User: How can a nanobody hold on to a site where acidic side chains crowd around exposed strand backbone and a small hydrophobic patch? The target is a DUF4926 domain-containing protein from Cyanophyceae.

Target sequence: MNETIKLLDVVALTEDLPEVNLYRGQVGTIVEILAGGKAFEVEFCDPSGRTYESLGLQPEQFIVLYFAPVSRAYSSFQVNEPR

Starting nanobody: QVQLVESGGGLVQAGGSLRLSCAASGITVSDYAMAWYRQDPGKQRALVARIRVSGSPLYDDSVKGRFTISRDNAKNTVHLQMNSLKPEDTAVYYCNAREELNYKQYWGQGTQVTVSS

Predicted starting complex, target first:
């Protein structure tokens, strides 16, 4: 589990949003942090990477996805360090 | 009552330009995520461009570099500047306004854009 939701995290909806034609399991990417960290703009992309929708979501509406093994950081030199 | 009225559509030759306008009443466009969608016959509406409440724009990959979405807050309008038009851009274009977080949406009636080769 990711304890901090960050820009470019990949997420999946955990609920249906029929008003905007989105449903549980659809995958998107966080592109903006909103409301001081209380909400997040998510772009939803098809498998080719084409964005077909974007909207603001609250943390309760999605789960962060991990595609690779998660490693613990061992060095303060690398904590949130831009590269 | 919320009303969105599109204008600026029409027939244009490939390589040409059109400017779509969406006049809003009953909402303030700066408070909404405003967007342009397109609809091809027999297909669902597809996002073309959105200007977020933050002001940041989003474009479908097929229109990046050619289309620009903007708001004119003084006139309460949203525009889509469409440059370097291609026959593939032919569609009905709809203005959309969406409330943040409750996702209520408002739609215009649509304006036809036809790009001849």

Model: Covering charged and polar groups strips away their water, so a binder has to offer partners in return. Here they include target E32, E41, E43 and E53, while target L17, V20 and L55 supply nonpolar surface. Numbering runs sequentially along each chain, without an antibody scheme. Every structure and binding outcome here comes from prediction rather than measurement.

User: For the first round, would L58V make binding worse or better?

Model: Worse, by prediction. Binder L58, in CDR2, rests against target T51 and S54. The shorter valine only grazes those residues and target E43, so leucine stays.

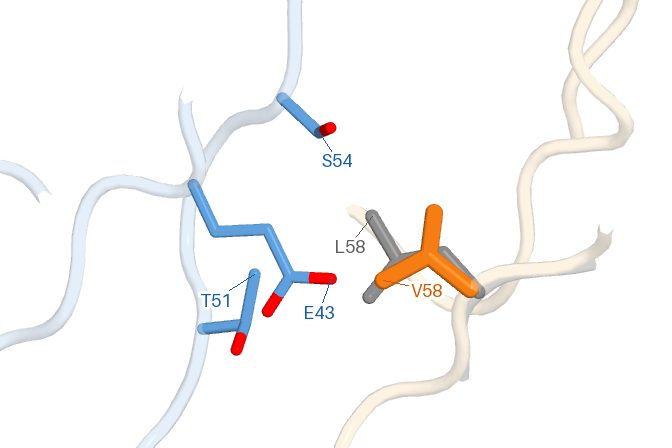
L58V beside target E43, T51 and S54, with the old side chain gray, the new one orange and target residues blue. These views use one predicted model apiece and draw its polar contacts as dashes; the text goes by what most predictions agree on, which may be fewer bonds.

User: After Q105D, does binding go down?

Model: Yes, predicted binding drops sharply. Binder Q105, in CDR3, hydrogen-bonds to the backbone of target E19, and with aspartate no reliable complex emerges. Aspartate is shorter, lacks the amide donor and brings negative charge toward a glutamate, any of which could hurt.

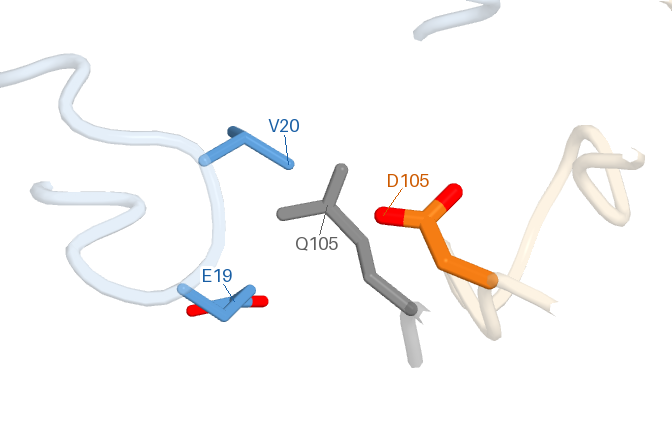
Q105D with target E19 and V20.

User: How does L58I bind compared with the best design so far?

Model: It is predicted to bind more weakly than the starting design, which still leads. Isoleucine keeps leucine's contact with target T51 but trades target S54 for E43. Like valine, it branches next to the backbone, a shape that may fit poorly here.

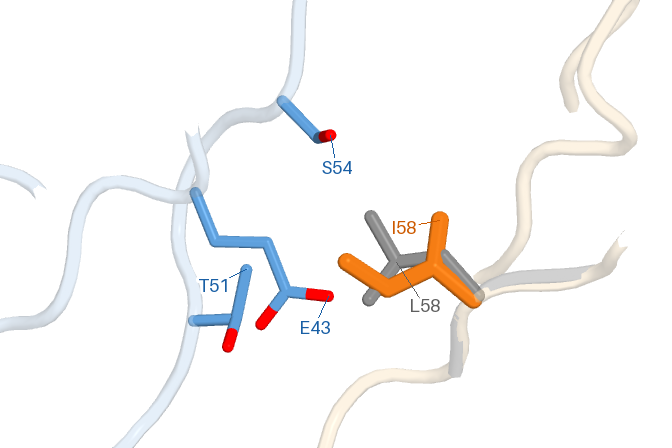
L58I with target E43, T51 and S54.

User: Would I regret ordering S56I?

Model: Not really; predicted binding is about the same. Binder S56, in CDR2, hydrogen-bonds to target E32, which isoleucine merely brushes. Binder R52 and S54 also lose polar contacts, while binder D40 gains a salt bridge to target R50 and binder L47 engages target T51. These may cancel out, and serine stays.

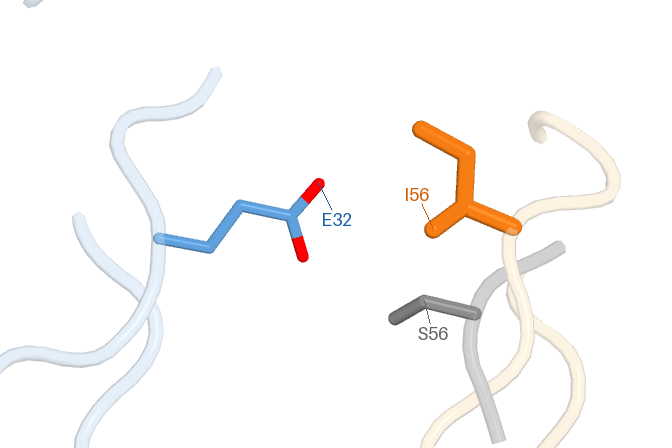
S56I next to target E32.

User: What's the binding verdict on A33R?

Model: Favorable: stronger predicted binding. Binder A33, in CDR1, has no lasting contact, whereas arginine forms a salt bridge with target E53 and a hydrogen bond to the backbone of target S54. Its length and charge plausibly let it serve both. The pose shifts too: binder R50 releases target E53, binder R52 loses its bridge to target E43, and binder L47 pairs backbones with target T51. A33R is carried forward.

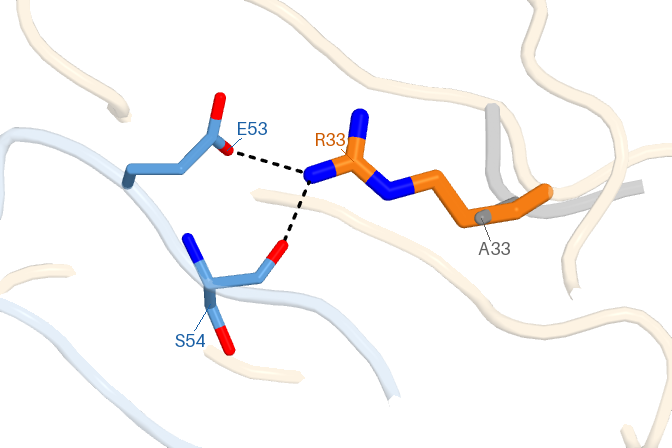
A33R with target E53 and S54.

User: Would adding R98S/N102V make binding worse or better?

Model: Far worse in the prediction. Both positions are in CDR3. Binder R98 lies against target V20, pairs with target E53 and hydrogen-bonds to the backbone of target S54, while binder N102 has no regular partner. The variant finds no convincing placement. Losing arginine is the likelier cause, though this round cannot separate the two.

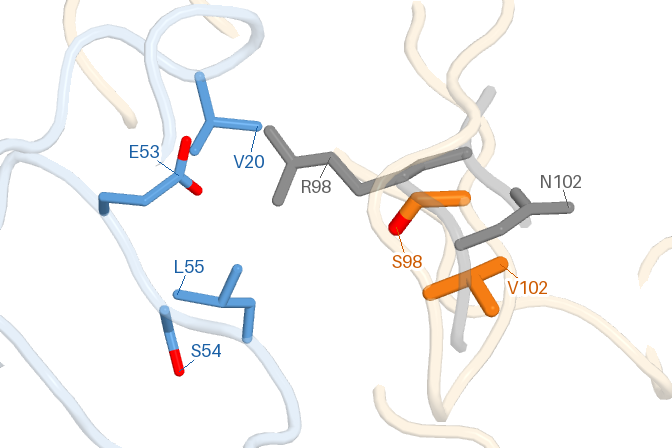
R98S/N102V with target V20, E53, S54 and L55.

User: Does binding fall after N102T/Q105R?

Model: Yes, it is predicted to fall steeply. Of these two binder residues, only Q105 has a steady contact, its bond to the backbone of target E19. The variant's pose is too uncertain to read. Arginine might seem suited to an acidic neighbor, but glutamine's geometry may matter more; N102T could also contribute.

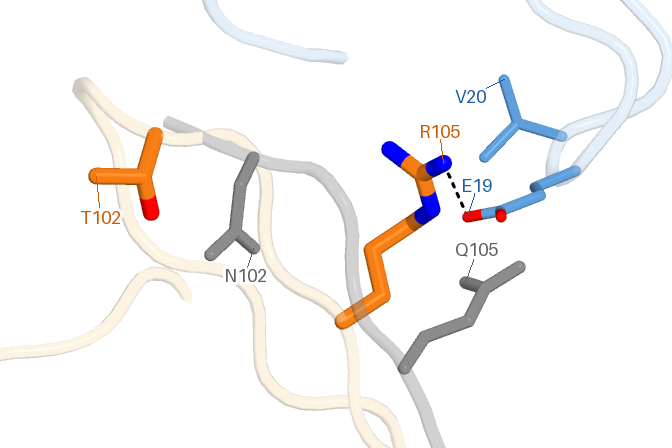
N102T/Q105R with target E19 and V20.

User: How does N102Y compare with the best design so far?

Model: Its modelled binding is weaker. Neither asparagine nor tyrosine at this CDR3 position keeps in touch with the target, so the contacts don't explain the loss. Asparagine stays.

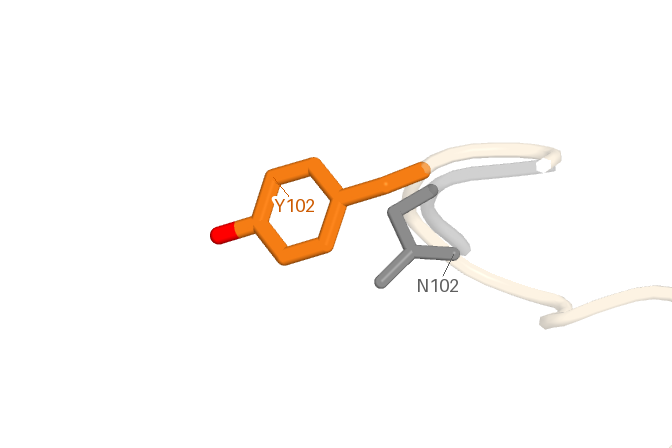
N102Y, with no target residue near enough to draw.

User: Would I regret ordering R98S alone?

Model: Probably; predicted binding gets much worse. Serine has neither the charge to pair with target E53 nor arginine's reach toward target V20 and S54, and again no dependable pose appears. This change is enough to do severe damage without N102V.

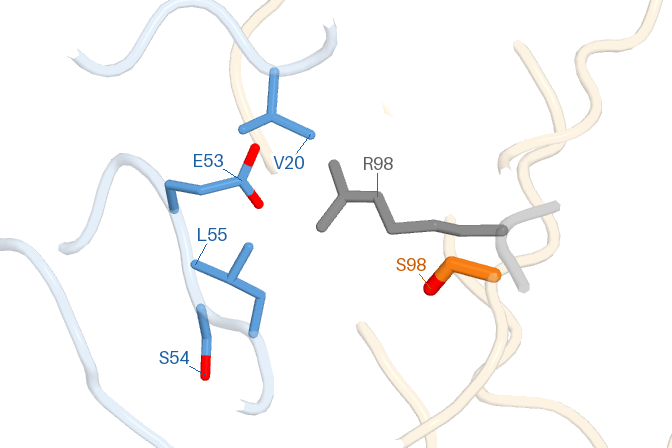
R98S with target V20, E53, S54 and L55.

User: What's the verdict on S54E/L58F?

Model: Favorable: binding is expected to strengthen. In CDR2, binder position 54 has no stable contact as either serine or glutamate. At binder position 58, leucine leans on target S54, whereas phenylalanine lies against target E43 and T51; binder D60 meanwhile stops packing against T51. The ring may help, but neither change is isolated. Both are carried forward with A33R.

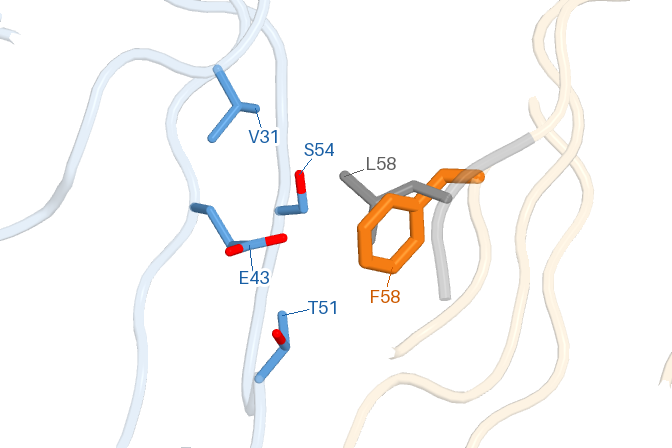
L58F with target V31, E43, T51 and S54.

User: Hypothetically, is R98I better or worse for binding?

Model: Much worse, as modelled. Isoleucine gives up the salt bridge to target E53 and only skims target V20 and L55. The pose shifts, and the binder's framework loses both the D40 bridge to target R50 and the L47 backbone bond to target T51. A hydrophobic side chain apparently cannot replace arginine, even beside nonpolar residues.

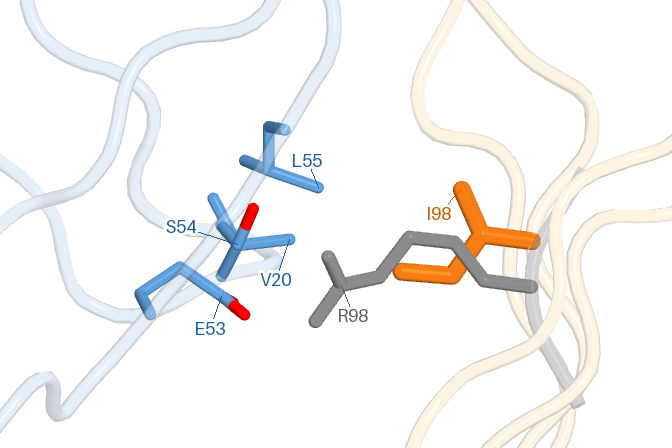
R98I with target V20, E53, S54 and L55.

User: After V53A, does binding go down?

Model: No, it stays about level in the prediction. Binder V53 is in CDR2, but neither it nor alanine holds a target contact, so trimming it probably removes nothing the interface uses. Valine is retained.

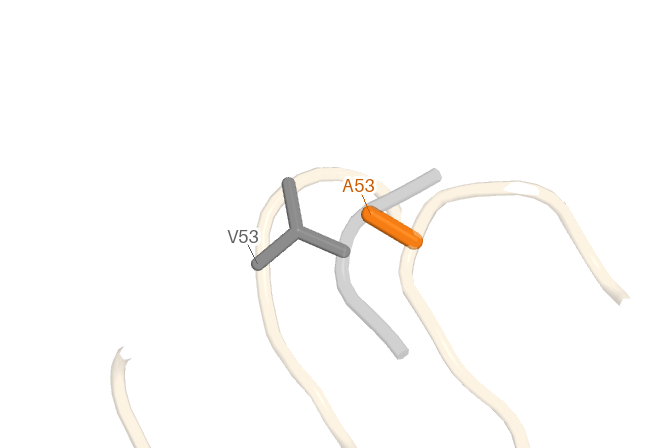
V53A, with no target residue near enough to draw.

User: Describe how F58E binds relative to the best design so far.

Model: It is predicted to bind far more weakly. The ring's packing against target E43 and T51 gives way to a negative charge near target E32, making repulsion a likely cause. Binder R50 gains contact with target E41, but the binder's Y37, L47 and D60 each lose an interaction along target T51 to S54.

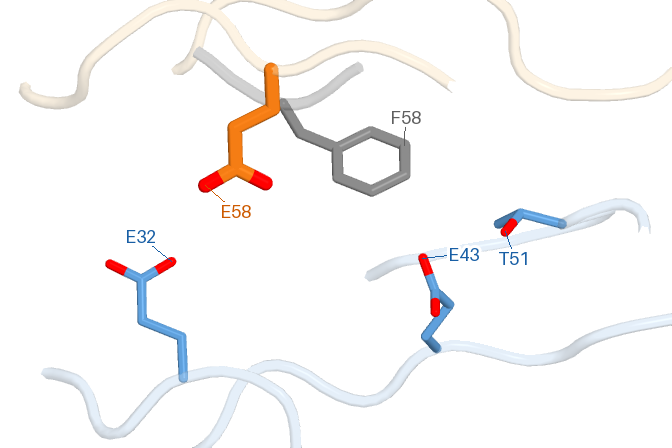
F58E with target E32, E43 and T51.

User: Is Y103S a change I'd regret?

Model: Probably; computed binding is much weaker. Binder Y103, in CDR3, covers target L17, V20 and L55 and hydrogen-bonds to the backbone of target G56. Serine touches only target E19. Tyrosine seems to suit this patch because it combines a broad nonpolar ring with a hydrogen-bonding group.

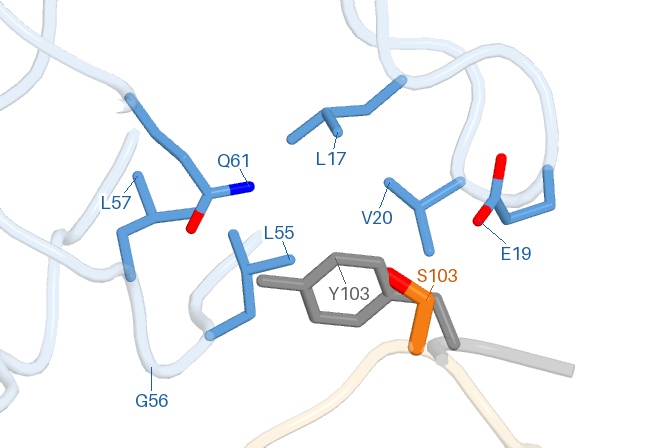
Y103S with target L17, E19, V20, L55 and G56.

User: What's the binding verdict on F58G?

Model: Favorable: predicted binding improves. Phenylalanine sits against target E43 and T51, while glycine makes no persistent contact, so the contacts don't account for the gain. Removing the side chain might relax CDR2 or give its neighbors room, but that is conjecture. G58 is carried forward with R33 and E54 in the binder.

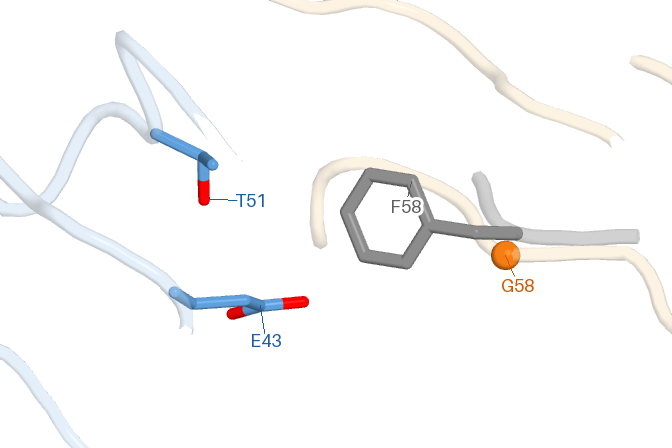
F58G with target E43 and T51.

User: Would the reversal R33A now make binding worse or better?

Model: Far worse, by prediction. Alanine loses the bridge to target E53 and the bond to the backbone of target S54. Binder R50 takes over both but abandons target E32 and E41, and binder Y37 no longer presses on E53. This suggests that binder R33 both grips the strand and frees another arginine for the other glutamates.

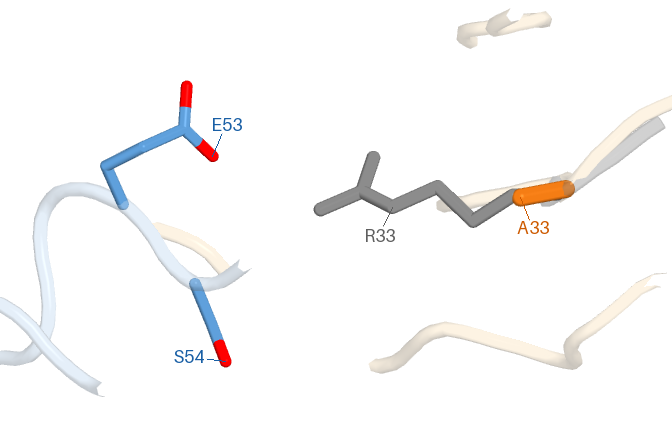
R33A with target E53 and S54.

User: Does binding drop with R50K/Y103I?

Model: Yes, a large drop is predicted. Binder R50, in CDR2, bridges target E32 and E41; lysine keeps E41 and bonds to target S54 but loses E32. Isoleucine at binder position 103 touches target L17, E19 and V20, without tyrosine's hold on target L55 and G56. Binder R98 also slips off target V20. Either change could be responsible.

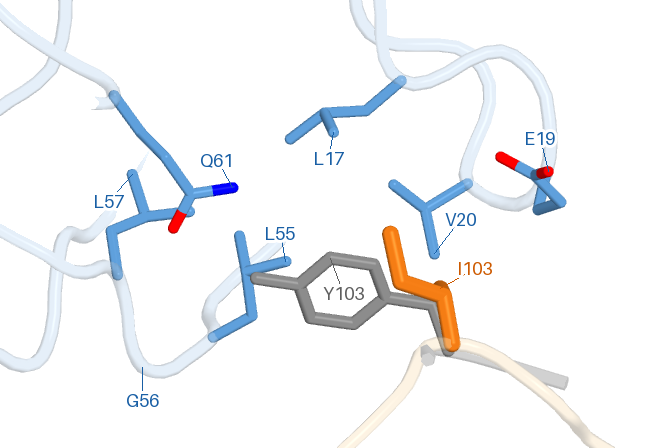
Y103I with target L17, E19, V20, L55 and G56.

User: How does R50H/Y103A bind compared with the best design so far?

Model: Much more weakly, in the model. Histidine, shorter and mostly uncharged, loses both salt bridges and scarcely reaches target E41 and S54. Alanine leaves the hydrophobic patch and the backbone of target G56, just grazing target E19. Both losses plausibly matter, though their shares are unknown.

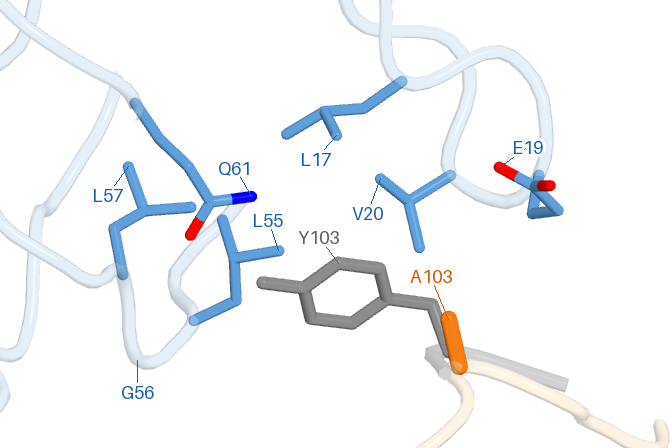
Y103A with target L17, E19, V20, L55 and G56.

User: Would I regret ordering R98E?

Model: Probably; expected binding is far worse. Glutamate loses arginine's bonds to target E53 and S54 and makes only glancing contact with target V20 and L55. Binder Y103 also loses target V20, and binder Q105 its bond to target E19. Reversing the charge on this acidic surface seems to unsettle more of CDR3, so arginine stays.

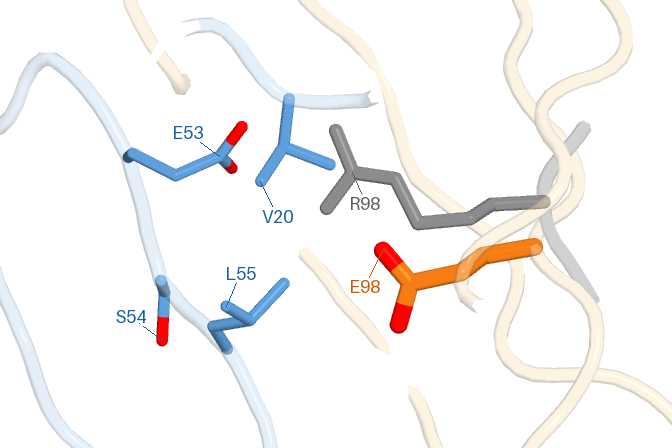
R98E with target V20, E53, S54 and L55.

User: Which design is best overall?

Model: It is A33R/S54E/L58G relative to the start, with far better predicted binding and a confidently modelled interface.

Final sequence: QVQLVESGGGLVQAGGSLRLSCAASGITVSDYRMAWYRQDPGKQRALVARIRVEGSPGYDDSVKGRFTISRDNAKNTVHLQMNSLKPEDTAVYYCNAREELNYKQYWGQGTQVTVSS

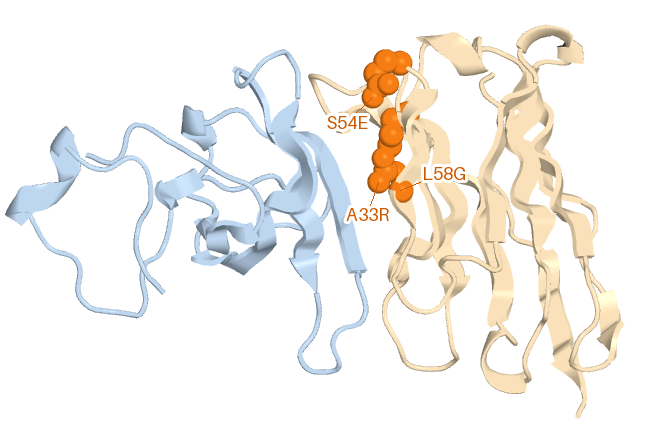
The whole final complex, with the target pale blue, the binder pale orange and side chains that differ from the start as orange spheres.

User: What does this target want from a binder?

Model: The predictions favor arginines spread across its glutamates. Binder R33 and R98 share target E53 and the backbone of target S54, leaving binder R50 and R52 for target E32 and E41. Single changes support the first pair; binder R50 is changed only in combination, and R52 never.

They also favor tyrosine at binder position 103, covering target L17, V20 and L55 while bonding to G56, and glutamine at binder position 105 for the backbone of target E19. The framework contributes untested contacts: binder Y37 with target E53, binder D40 with target R50, and binder L47 and D60 with target T51.

At binder position 58, glycine fares best, while valine, isoleucine and especially glutamate are disfavored. Binder positions 53 and 56 tolerate the changes tried, N102Y does not pay, and the contribution of binder E54 is unresolved. Above all, the predictions argue against removing the binder's R33 or R98, shrinking its Y103, or placing an acid at its positions 58, 98 or 105.